The target was an ABM domain-containing protein from a Chloroflexota bacterium.

Target sequence: MYLVVRSFEQSDPRFGNEGFRRVRDDLLPILSGIDGFVSYYSAYHRSRGTVTSVSVYETKEAAEESNRLNVDWGAKNLAIMGTVHPTTWAGEVLVAVEGLP

Starting binder: SEEERARREFEAAIRRLRRILRERPDLSPAARAMIEALIAFLRRSIREGRFDFVVYLFETEDGLVVLVRSKDRPSAFSIVANGVALVDFFDD

Predicted structure:
């Protein structure tokens, strides 16, 4: 099981809502179509101007495909709104705990 | 019960984390401290009867990363990489 965390900063906080909406509404369907997609979660820090996304995949190959798609999509859809310096952490899950629903 | 299952899962996670500390003596001091802090967090959660967290420890090219997410407050999560907090929504 592989996990990918991406963090994006917005240079103008007013565009943070639109960036978050585009990630949720436009990018997520693309990522969910990847063979081995498991789950997705994102949040927007209004005070920091940061959008963070977390996605989970069954295989390393699926996570790598996610990264390629995300980079291409982000360049077209987020950079124009002043999104800068996406940071990515990706790797194998060593410990996972799901709590109560 | 669901709480008993969740308690066992949290306890199993602590055992796995302790095994990582024993098996990886070459971890940096910051990475070790991060895992020990995660163990302390899980032990506190068990003690308080709170099991509404999702926890991941994962290994990247740049080191170990911990993610903790609250299910009770969906916008509350924390990401720590090699002992440095990258994102923290748990502020009061």
């Amino acid at each position: 099981m592989y996990l990918v965390v991406r963090s994006f900063e917005q240079s103008d906080p007013r565009f943070g809502n639109e960036g978050f909406r585009r990630v949720r509404d436009d990018l997520l369907p693309i990522l969910s179509g990847i063979d081995g997609f498991v789950s997705y979660y994102s949040a927007y820090h209004r005070s920091r101007g940061t959008v963070t996304s977390v996605s989970v995949y069954e295989t390393k190959e699926a996570a790598e495909e996610s990264n390629r798609l995300n980079v291409d999509w982000g360049a077209k859809n987020l950079a124009i709104m002043g999104t800068v310096h996406p940071t990515t952490w990706a790797g194998e899950v060593l410990v996972a705990v799901e709590g109560l629903p | 019960s669901e709480e008993e299952r969740a308690r066992r899962e949290f306890e199993a996670a602590i055992r796995r984390l302790r095994r990582i500390l024993r098996e990886r003596p070459d971890l940096s001091p910051a990475a070790r401290a991060m895992i020990e802090a995660l163990i302390a967090f899980l032990r506190r959660s068990i003690r308080e009867g709170r099991f509404d967290f999702v926890v991941y420890l994962f290994e990247t090219e740049d080191g170990l990363v911990v993610l903790v997410r609250s299910k009770d407050r969906p916008s509350a999560f924390s990401i720590v990489a090699n002992g440095v907090a990258l994102v923290d929504f748990f502020d009061d």

All structures and outcomes were computed, so each verdict reflected a prediction and not an experiment.

The first step made the binder replacements p.Glu3Met/p.Val54Tyr. Glu3, in helix 1, had grazed target Leu100, and Val54, in strand 1, had rested on target Glu98. Predicted binding held steady versus the starting design, which remained the current lead. Met3 settled against Leu100 and Tyr54 stayed on Glu98, but binder Lys71 lost its salt bridge to that glutamate, so gains and losses may have cancelled.

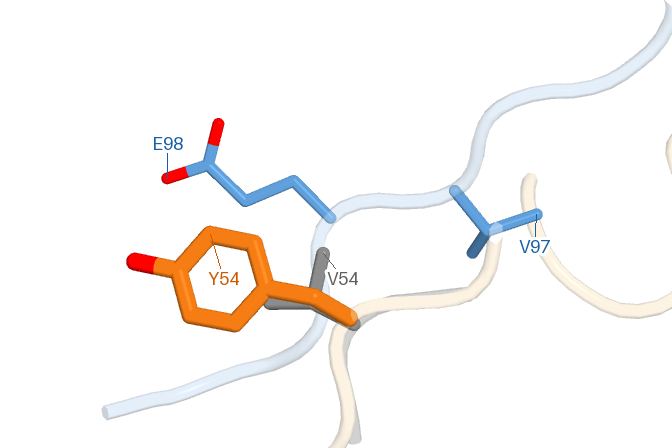
The p.Val54Tyr replacement, with the old side chain gray, the new one orange, and target Val97 and Glu98 blue. Throughout, dashed lines are the polar contacts of just the one model drawn; only those that persist from model to model count as bonds in the text.

In p.Phe77Thr/p.Asp88Ile, strand 3 gave up a ring that had covered target Tyr41, Ala43 and Thr52, and strand 4 an aspartate that had brushed target His45. This binder was predicted to engage the target less tightly than the current lead. Ile88 reached Thr52, but Thr77 found no lasting partner, probably being too short and polar for that patch.

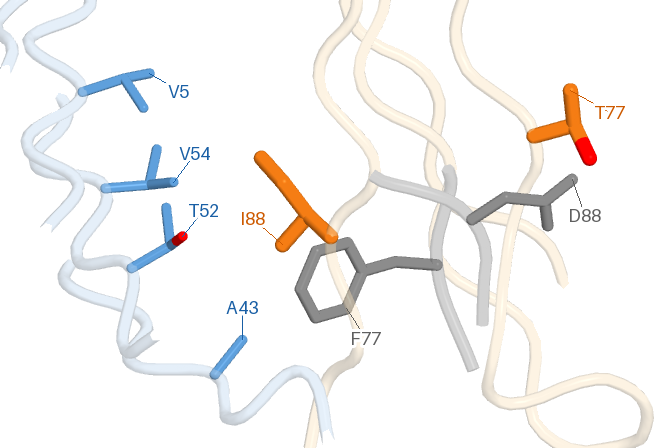
The p.Phe77Thr/p.Asp88Ile replacements near target Val5, Ala43, Thr52 and Val54, with the old binder overlaid on the new pose.

Next, p.Phe77Gln/p.Leu86Phe changed the same ring along with a strand 4 leucine that had lain against target Trp89. Predicted affinity was compromised. Neither new residue kept a stable target contact. Lost hydrophobic packing was the likely cost, although the two contributions could not be separated.

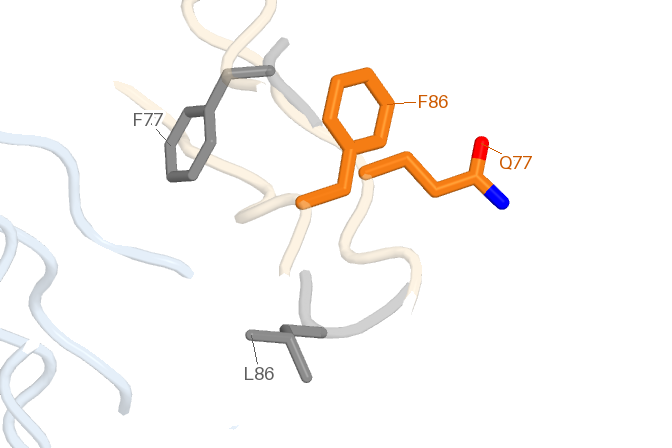
The p.Phe77Gln/p.Leu86Phe replacements, with the old binder overlaid on the new pose.

The single replacement p.Phe53Tyr altered a strand 1 residue whose backbone hydrogen-bonded to that of target Gly99. The computed effect was inconsequential. Tyr53 kept the bond, as suited a contact that did not involve the side chain.

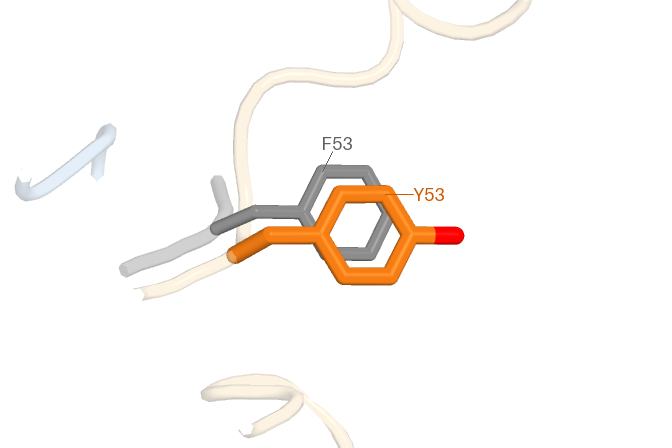
A close view of p.Phe53Tyr.

The step p.Tyr56Arg/p.Thr60Leu replaced a strand 1 tyrosine lying across target Leu3, Val93 and Ala96, and a loop threonine touching target Trp89 and Ala90. Predicted binding deteriorated sharply versus the current lead. The binder could not be placed reliably, leaving its new contacts unknown. A charge on that nonpolar patch was a plausible cause, but Leu60 may also have contributed.

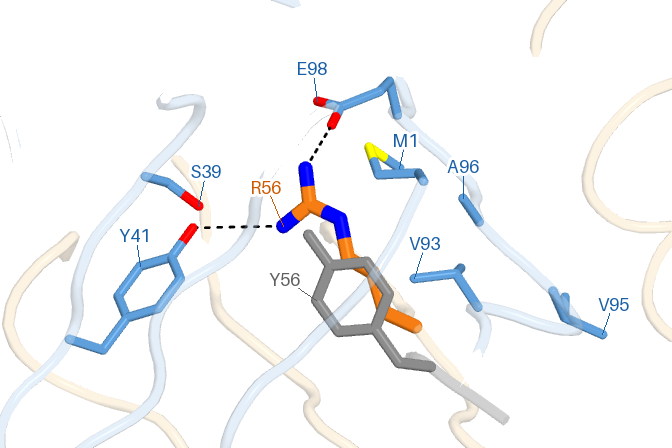
The p.Tyr56Arg replacement among target residues including Tyr41, Val93, Ala96 and Glu98.

Three marginal contacts changed in p.Glu3Phe/p.Ala13Leu/p.Val87Tyr. In helix 1, Glu3 had skimmed target Leu100, and Ala13 target Val95 and Val97; in strand 4, Val87 had just reached target Ser7 and Thr52. The variant was modelled as binding about as tightly as the current lead. Phe3 and Leu13 pressed onto their neighbours, and Tyr87 met target Ala43, His45 and Thr52. However, binder Leu17 left target Val95 and binder Phe58 left target Trp89, suggesting that the extra bulk merely redistributed the packing.

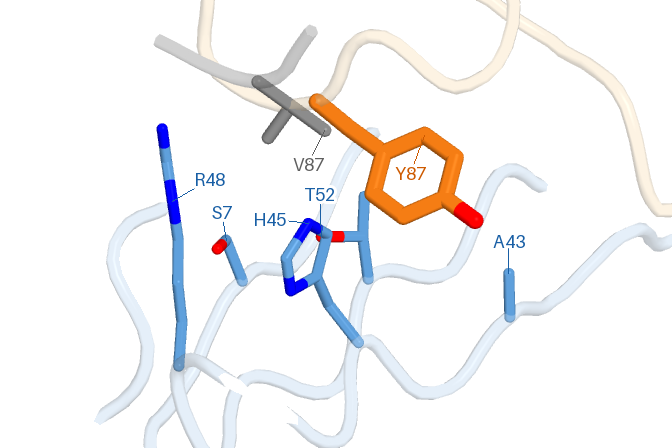
The p.Val87Tyr replacement with target Ser7, Ala43, His45, Arg48 and Thr52.

The step p.Ala6Asp/p.Arg16Met/p.Leu57Glu involved helix 1, where Ala6 had touched target Leu100 and Arg16 had grazed target Val95, and strand 1, where Leu57 had held target Leu94 and Val95 through backbone bonds and packing. Predicted affinity was severely compromised. No dependable bound arrangement emerged. Burying carboxylates against nonpolar side chains is costly, which may explain the result.

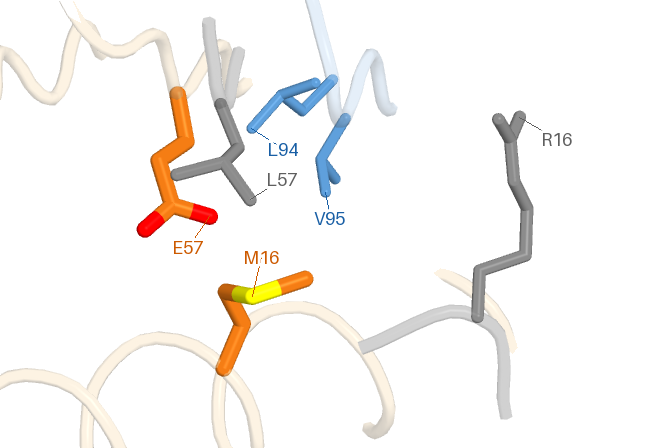
The p.Arg16Met/p.Leu57Glu replacements beside target Leu94 and Val95.

Then p.Arg16Glu/p.Phe53Tyr/p.Val87Leu revisited the arginine near target Val95, the phenylalanine bonded to target Gly99 and the valine near target Ser7 and Thr52. The computed verdict was beneficial, and all three replacements entered the current lead. Leu87 lay against target Trp89, while Glu16 and Tyr53 made only glancing contacts. Elsewhere, binder Leu67 reached target Val5, and binder Ser75 gained a backbone hydrogen bond with target His45. Leucine against an indole ring was an attractive explanation, especially as Tyr53 alone had been neutral, but no variant isolated it.

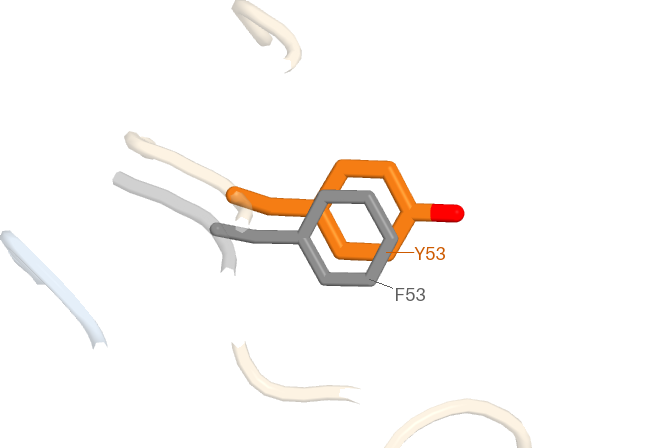
The binder's old and new side chains in p.Phe53Tyr.

In p.Leu57Phe/p.Leu87Asn, two leucines were replaced, one from against target Leu94 and Val95, the other from against target Trp89. Predicted binding fell far below that of the current lead. Phe57 preserved the old contacts, whereas Asn87 left Trp89, and binder Pro74 and Ser75 lost backbone bonds with target Tyr41 and His45. The polar asparagine was therefore a suspect, though strain from the larger ring remained possible.

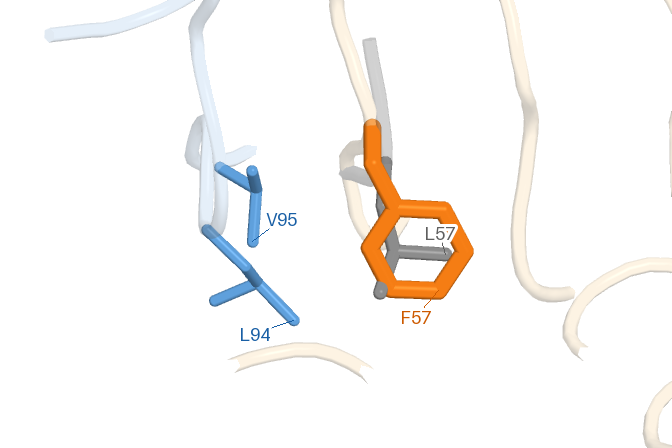
The p.Leu57Phe replacement beside target Leu94 and Val95.

The replacement p.Ser75Lys changed the loop serine that had bonded with target His45. The binder bearing it was expected to hold the target less tightly than the current lead. Lys75 only brushed target Ser42 and Ala43, and both its own hydrogen bond and that of neighbouring Pro74 disappeared. The long side chain probably displaced a closely fitted loop.

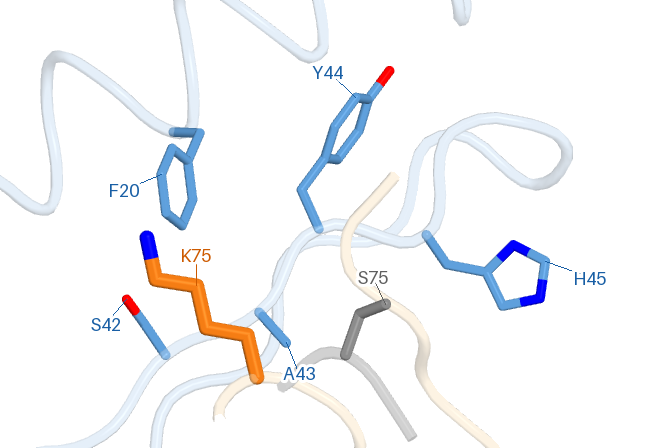
The p.Ser75Lys replacement with target Phe20, Ser42, Ala43, Tyr44 and His45.

With p.Glu9Arg, a helix 1 residue resting on target Val97 reversed its charge. Predicted affinity was essentially unaltered, and the current lead stood. Arg9 hydrogen-bonded to the backbone of target Glu98 and Gly99, but perhaps gained little over bonding to water.

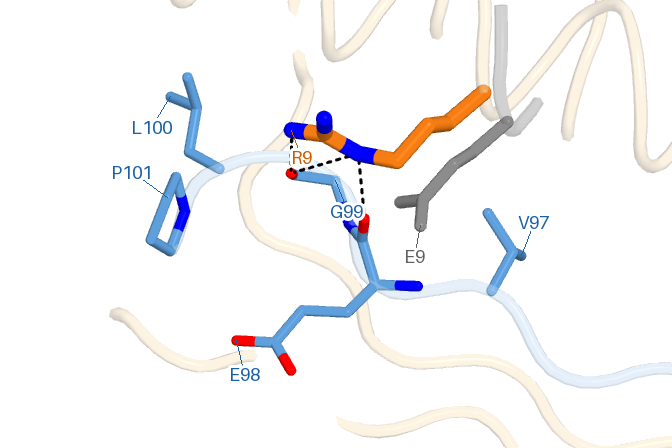
The p.Glu9Arg replacement alongside target Val97 through Pro101.

The step p.Ala6Glu/p.Phe10His/p.Ile79Lys changed two helix 1 residues, Ala6 on target Gly99 and Leu100 and Phe10 on target Val97, plus a strand 3 isoleucine lightly touching target Val5, Thr52 and Trp89. The computed effect was strongly detrimental. Glu6 and His10 still met Leu100 and Val97, but Lys79 had no steady partner, and the bonds from binder Pro74 and Ser75 vanished. All three replacements added polarity near nonpolar surfaces, a likely shared liability.

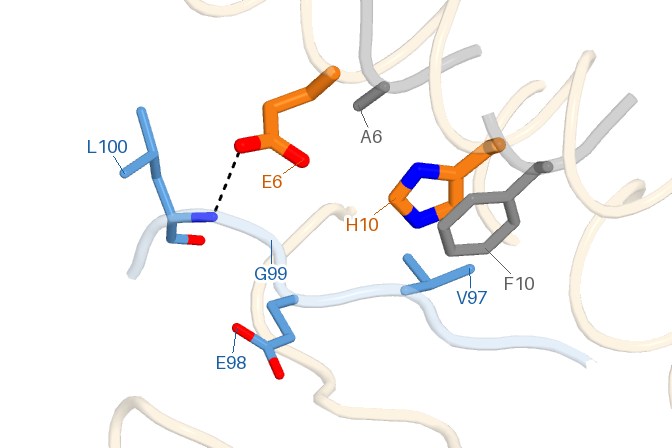
The p.Ala6Glu/p.Phe10His replacements alongside target Val97 through Leu100.

On its own, p.Ile79Ala shortened that isoleucine near target Val5, Thr52 and Trp89. Modelled binding deteriorated versus the current lead. Ala79 made no persistent contact, and binder Leu67 lost target Val5. Despite its light contacts, the isoleucine apparently filled space that supported the packing around it.

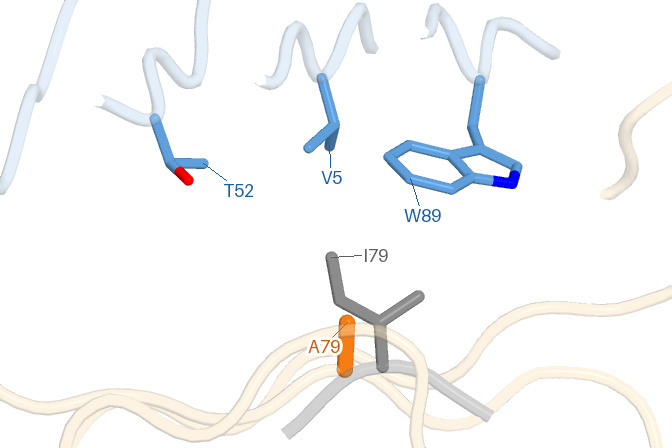
The p.Ile79Ala replacement with target Val5, Thr52 and Trp89.

Next came p.Lys71Leu/p.Leu86Val. The loop lysine had hydrogen-bonded to the backbone of target Glu98 and Leu100 while leaning on the latter, and Leu86 had touched target Trp89. This binder was predicted to engage the target more tightly, and it became the current lead. Leu71 spread over target Gly99, Leu100 and Pro101, Val86 retained Trp89, and helix 1 gained contacts along the target's tail. That largely nonpolar tail may have preferred leucine to a charged partner, though Val86 could have shared the credit.

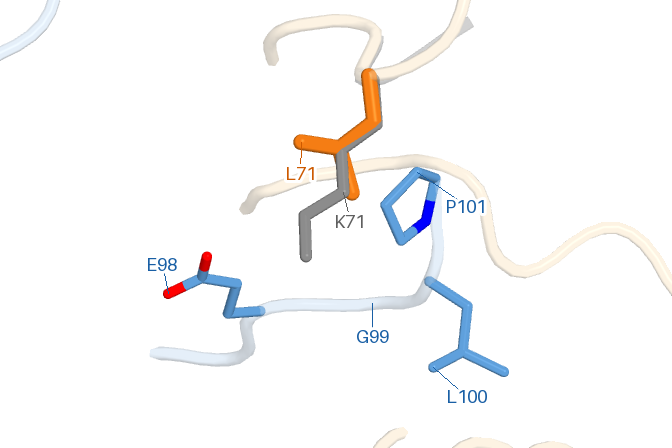
The p.Lys71Leu replacement alongside target Glu98 through Pro101.

The replacement p.Glu9Arg returned in this new background, where Glu9 only skimmed target Val97 and Glu98. Predicted affinity was about the same, and the glutamate stayed. Arg9 again bonded to the backbone of Glu98, illustrating that an added hydrogen bond need not bring a net gain.

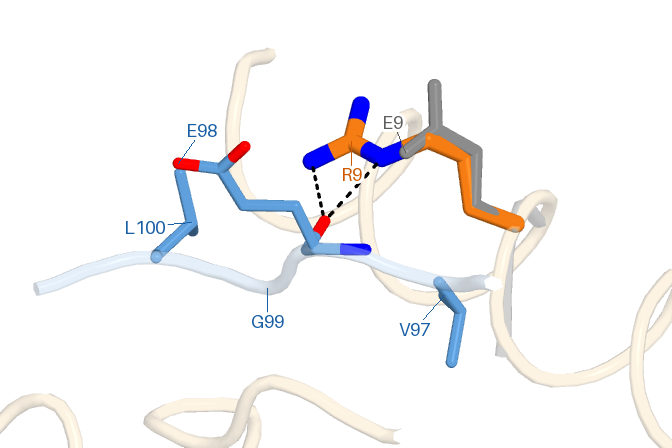
The p.Glu9Arg replacement alongside target Val97 through Leu100.

In p.Phe77Leu/p.Asp88His, the outgoing ring had covered target Tyr41, Ala43, Thr52 and Val54, and the aspartate had grazed target Arg48. The computed effect was inconsequential, and neither replacement was kept. Leu77 nestled against target His45 and Thr52, while His88 found no regular partner. Set beside the threonine and glutamine variants, this suggested that position 77 needed hydrophobic bulk more than aromaticity, although each variant carried a second replacement.

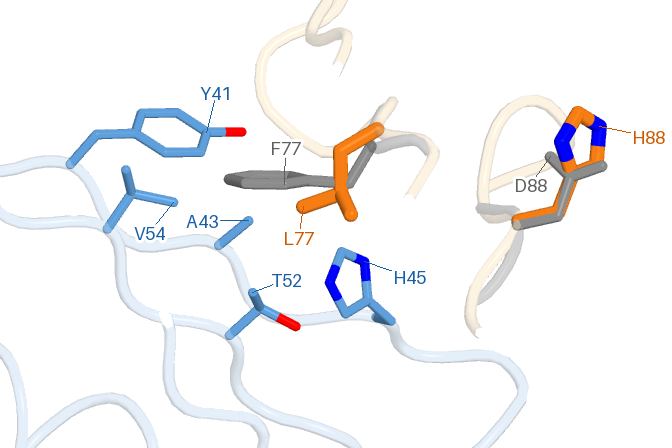
The p.Phe77Leu/p.Asp88His replacements with target Tyr41, Ala43, His45, Thr52 and Val54.

The replacement p.Phe89Gln changed a binder loop residue lying against target His45, Arg48 and Thr50. Predicted binding improved, and the variant became the current lead. Gln89 kept those neighbours and added a hydrogen bond to Thr50. Binder Asp88 gained a backbone bond with Arg48, while binder Ser75 traded its bond with His45 for packing. An amide probably matched this polar patch better than a phenyl ring.

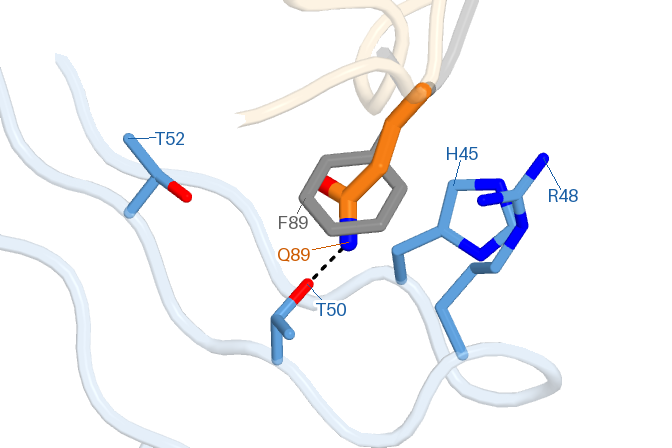
The p.Phe89Gln replacement with target His45, Arg48, Thr50 and Thr52.

The step p.Glu9Arg/p.Val54Thr/p.Phe90Val changed the glutamate near target Val97 and Glu98, the strand 1 valine resting on Glu98, and a loop phenylalanine without a stable target contact. The computed verdict was strongly detrimental. Arg9 and Thr54 both hydrogen-bonded to Glu98 and Val90 brushed target His45, but binder Phe58 and Leu67 lost target Val5. Since Arg9 alone had been neutral, suspicion fell on the other replacements or the combination; the local contacts did not explain so large a loss.

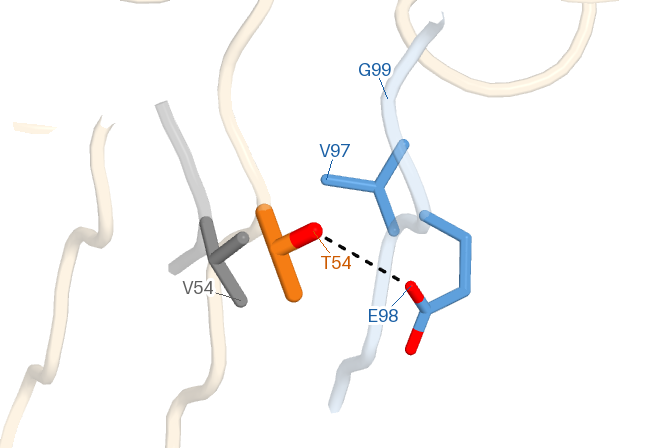
The p.Val54Thr replacement beside target Val97, Glu98 and Gly99.

The best design overall carried p.Arg16Glu/p.Phe53Tyr/p.Lys71Leu/p.Leu86Val/p.Val87Leu/p.Phe89Gln. It had a confidently modelled interface and was predicted to bind far better than the starting design.

Final binder: SEEERARREFEAAIRELRRILRERPDLSPAARAMIEALIAFLRRSIREGRFDYVVYLFETEDGLVVLVRSLDRPSAFSIVANGVAVLDQFDD

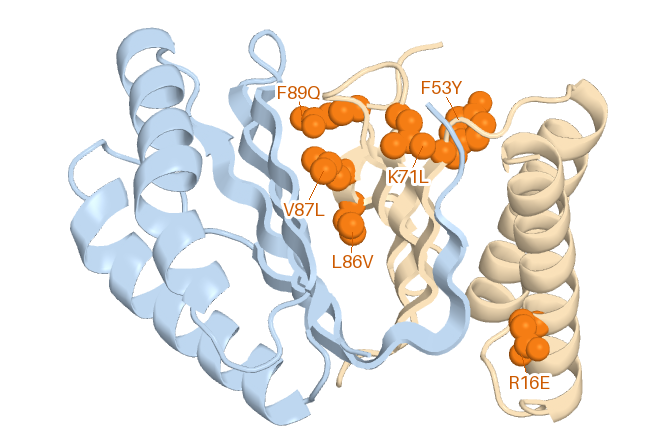
The final complex, with the target pale blue, the binder pale orange and side chains differing from the start as orange spheres.

The predictions favored a binder whose residues 51 to 59 paired, backbone to backbone, with target Glu92 through Leu100. Binder Tyr56, Leu57 and Phe58 supplied hydrophobic packing there, while nonpolar Ala6, Phe10 and Leu71 covered the target's tail. Across the target's sheet, they favored a large hydrophobic residue at binder position 77, isoleucine over alanine at 79, and aliphatic residues at 86 and 87, although Leu87's packing on target Trp89 did not persist in the final model. Near target His45, they favored serine over lysine at binder position 75 and a hydrogen-bonding glutamine at 89.

They disfavored variants that put charges at binder positions 6, 56, 57 or 79, or polar residues at 10, 54, 77 or 87, though these lessons came from combined replacements. Extra bulk at position 3 and extra hydrogen bonds from position 9 came with no predicted gain.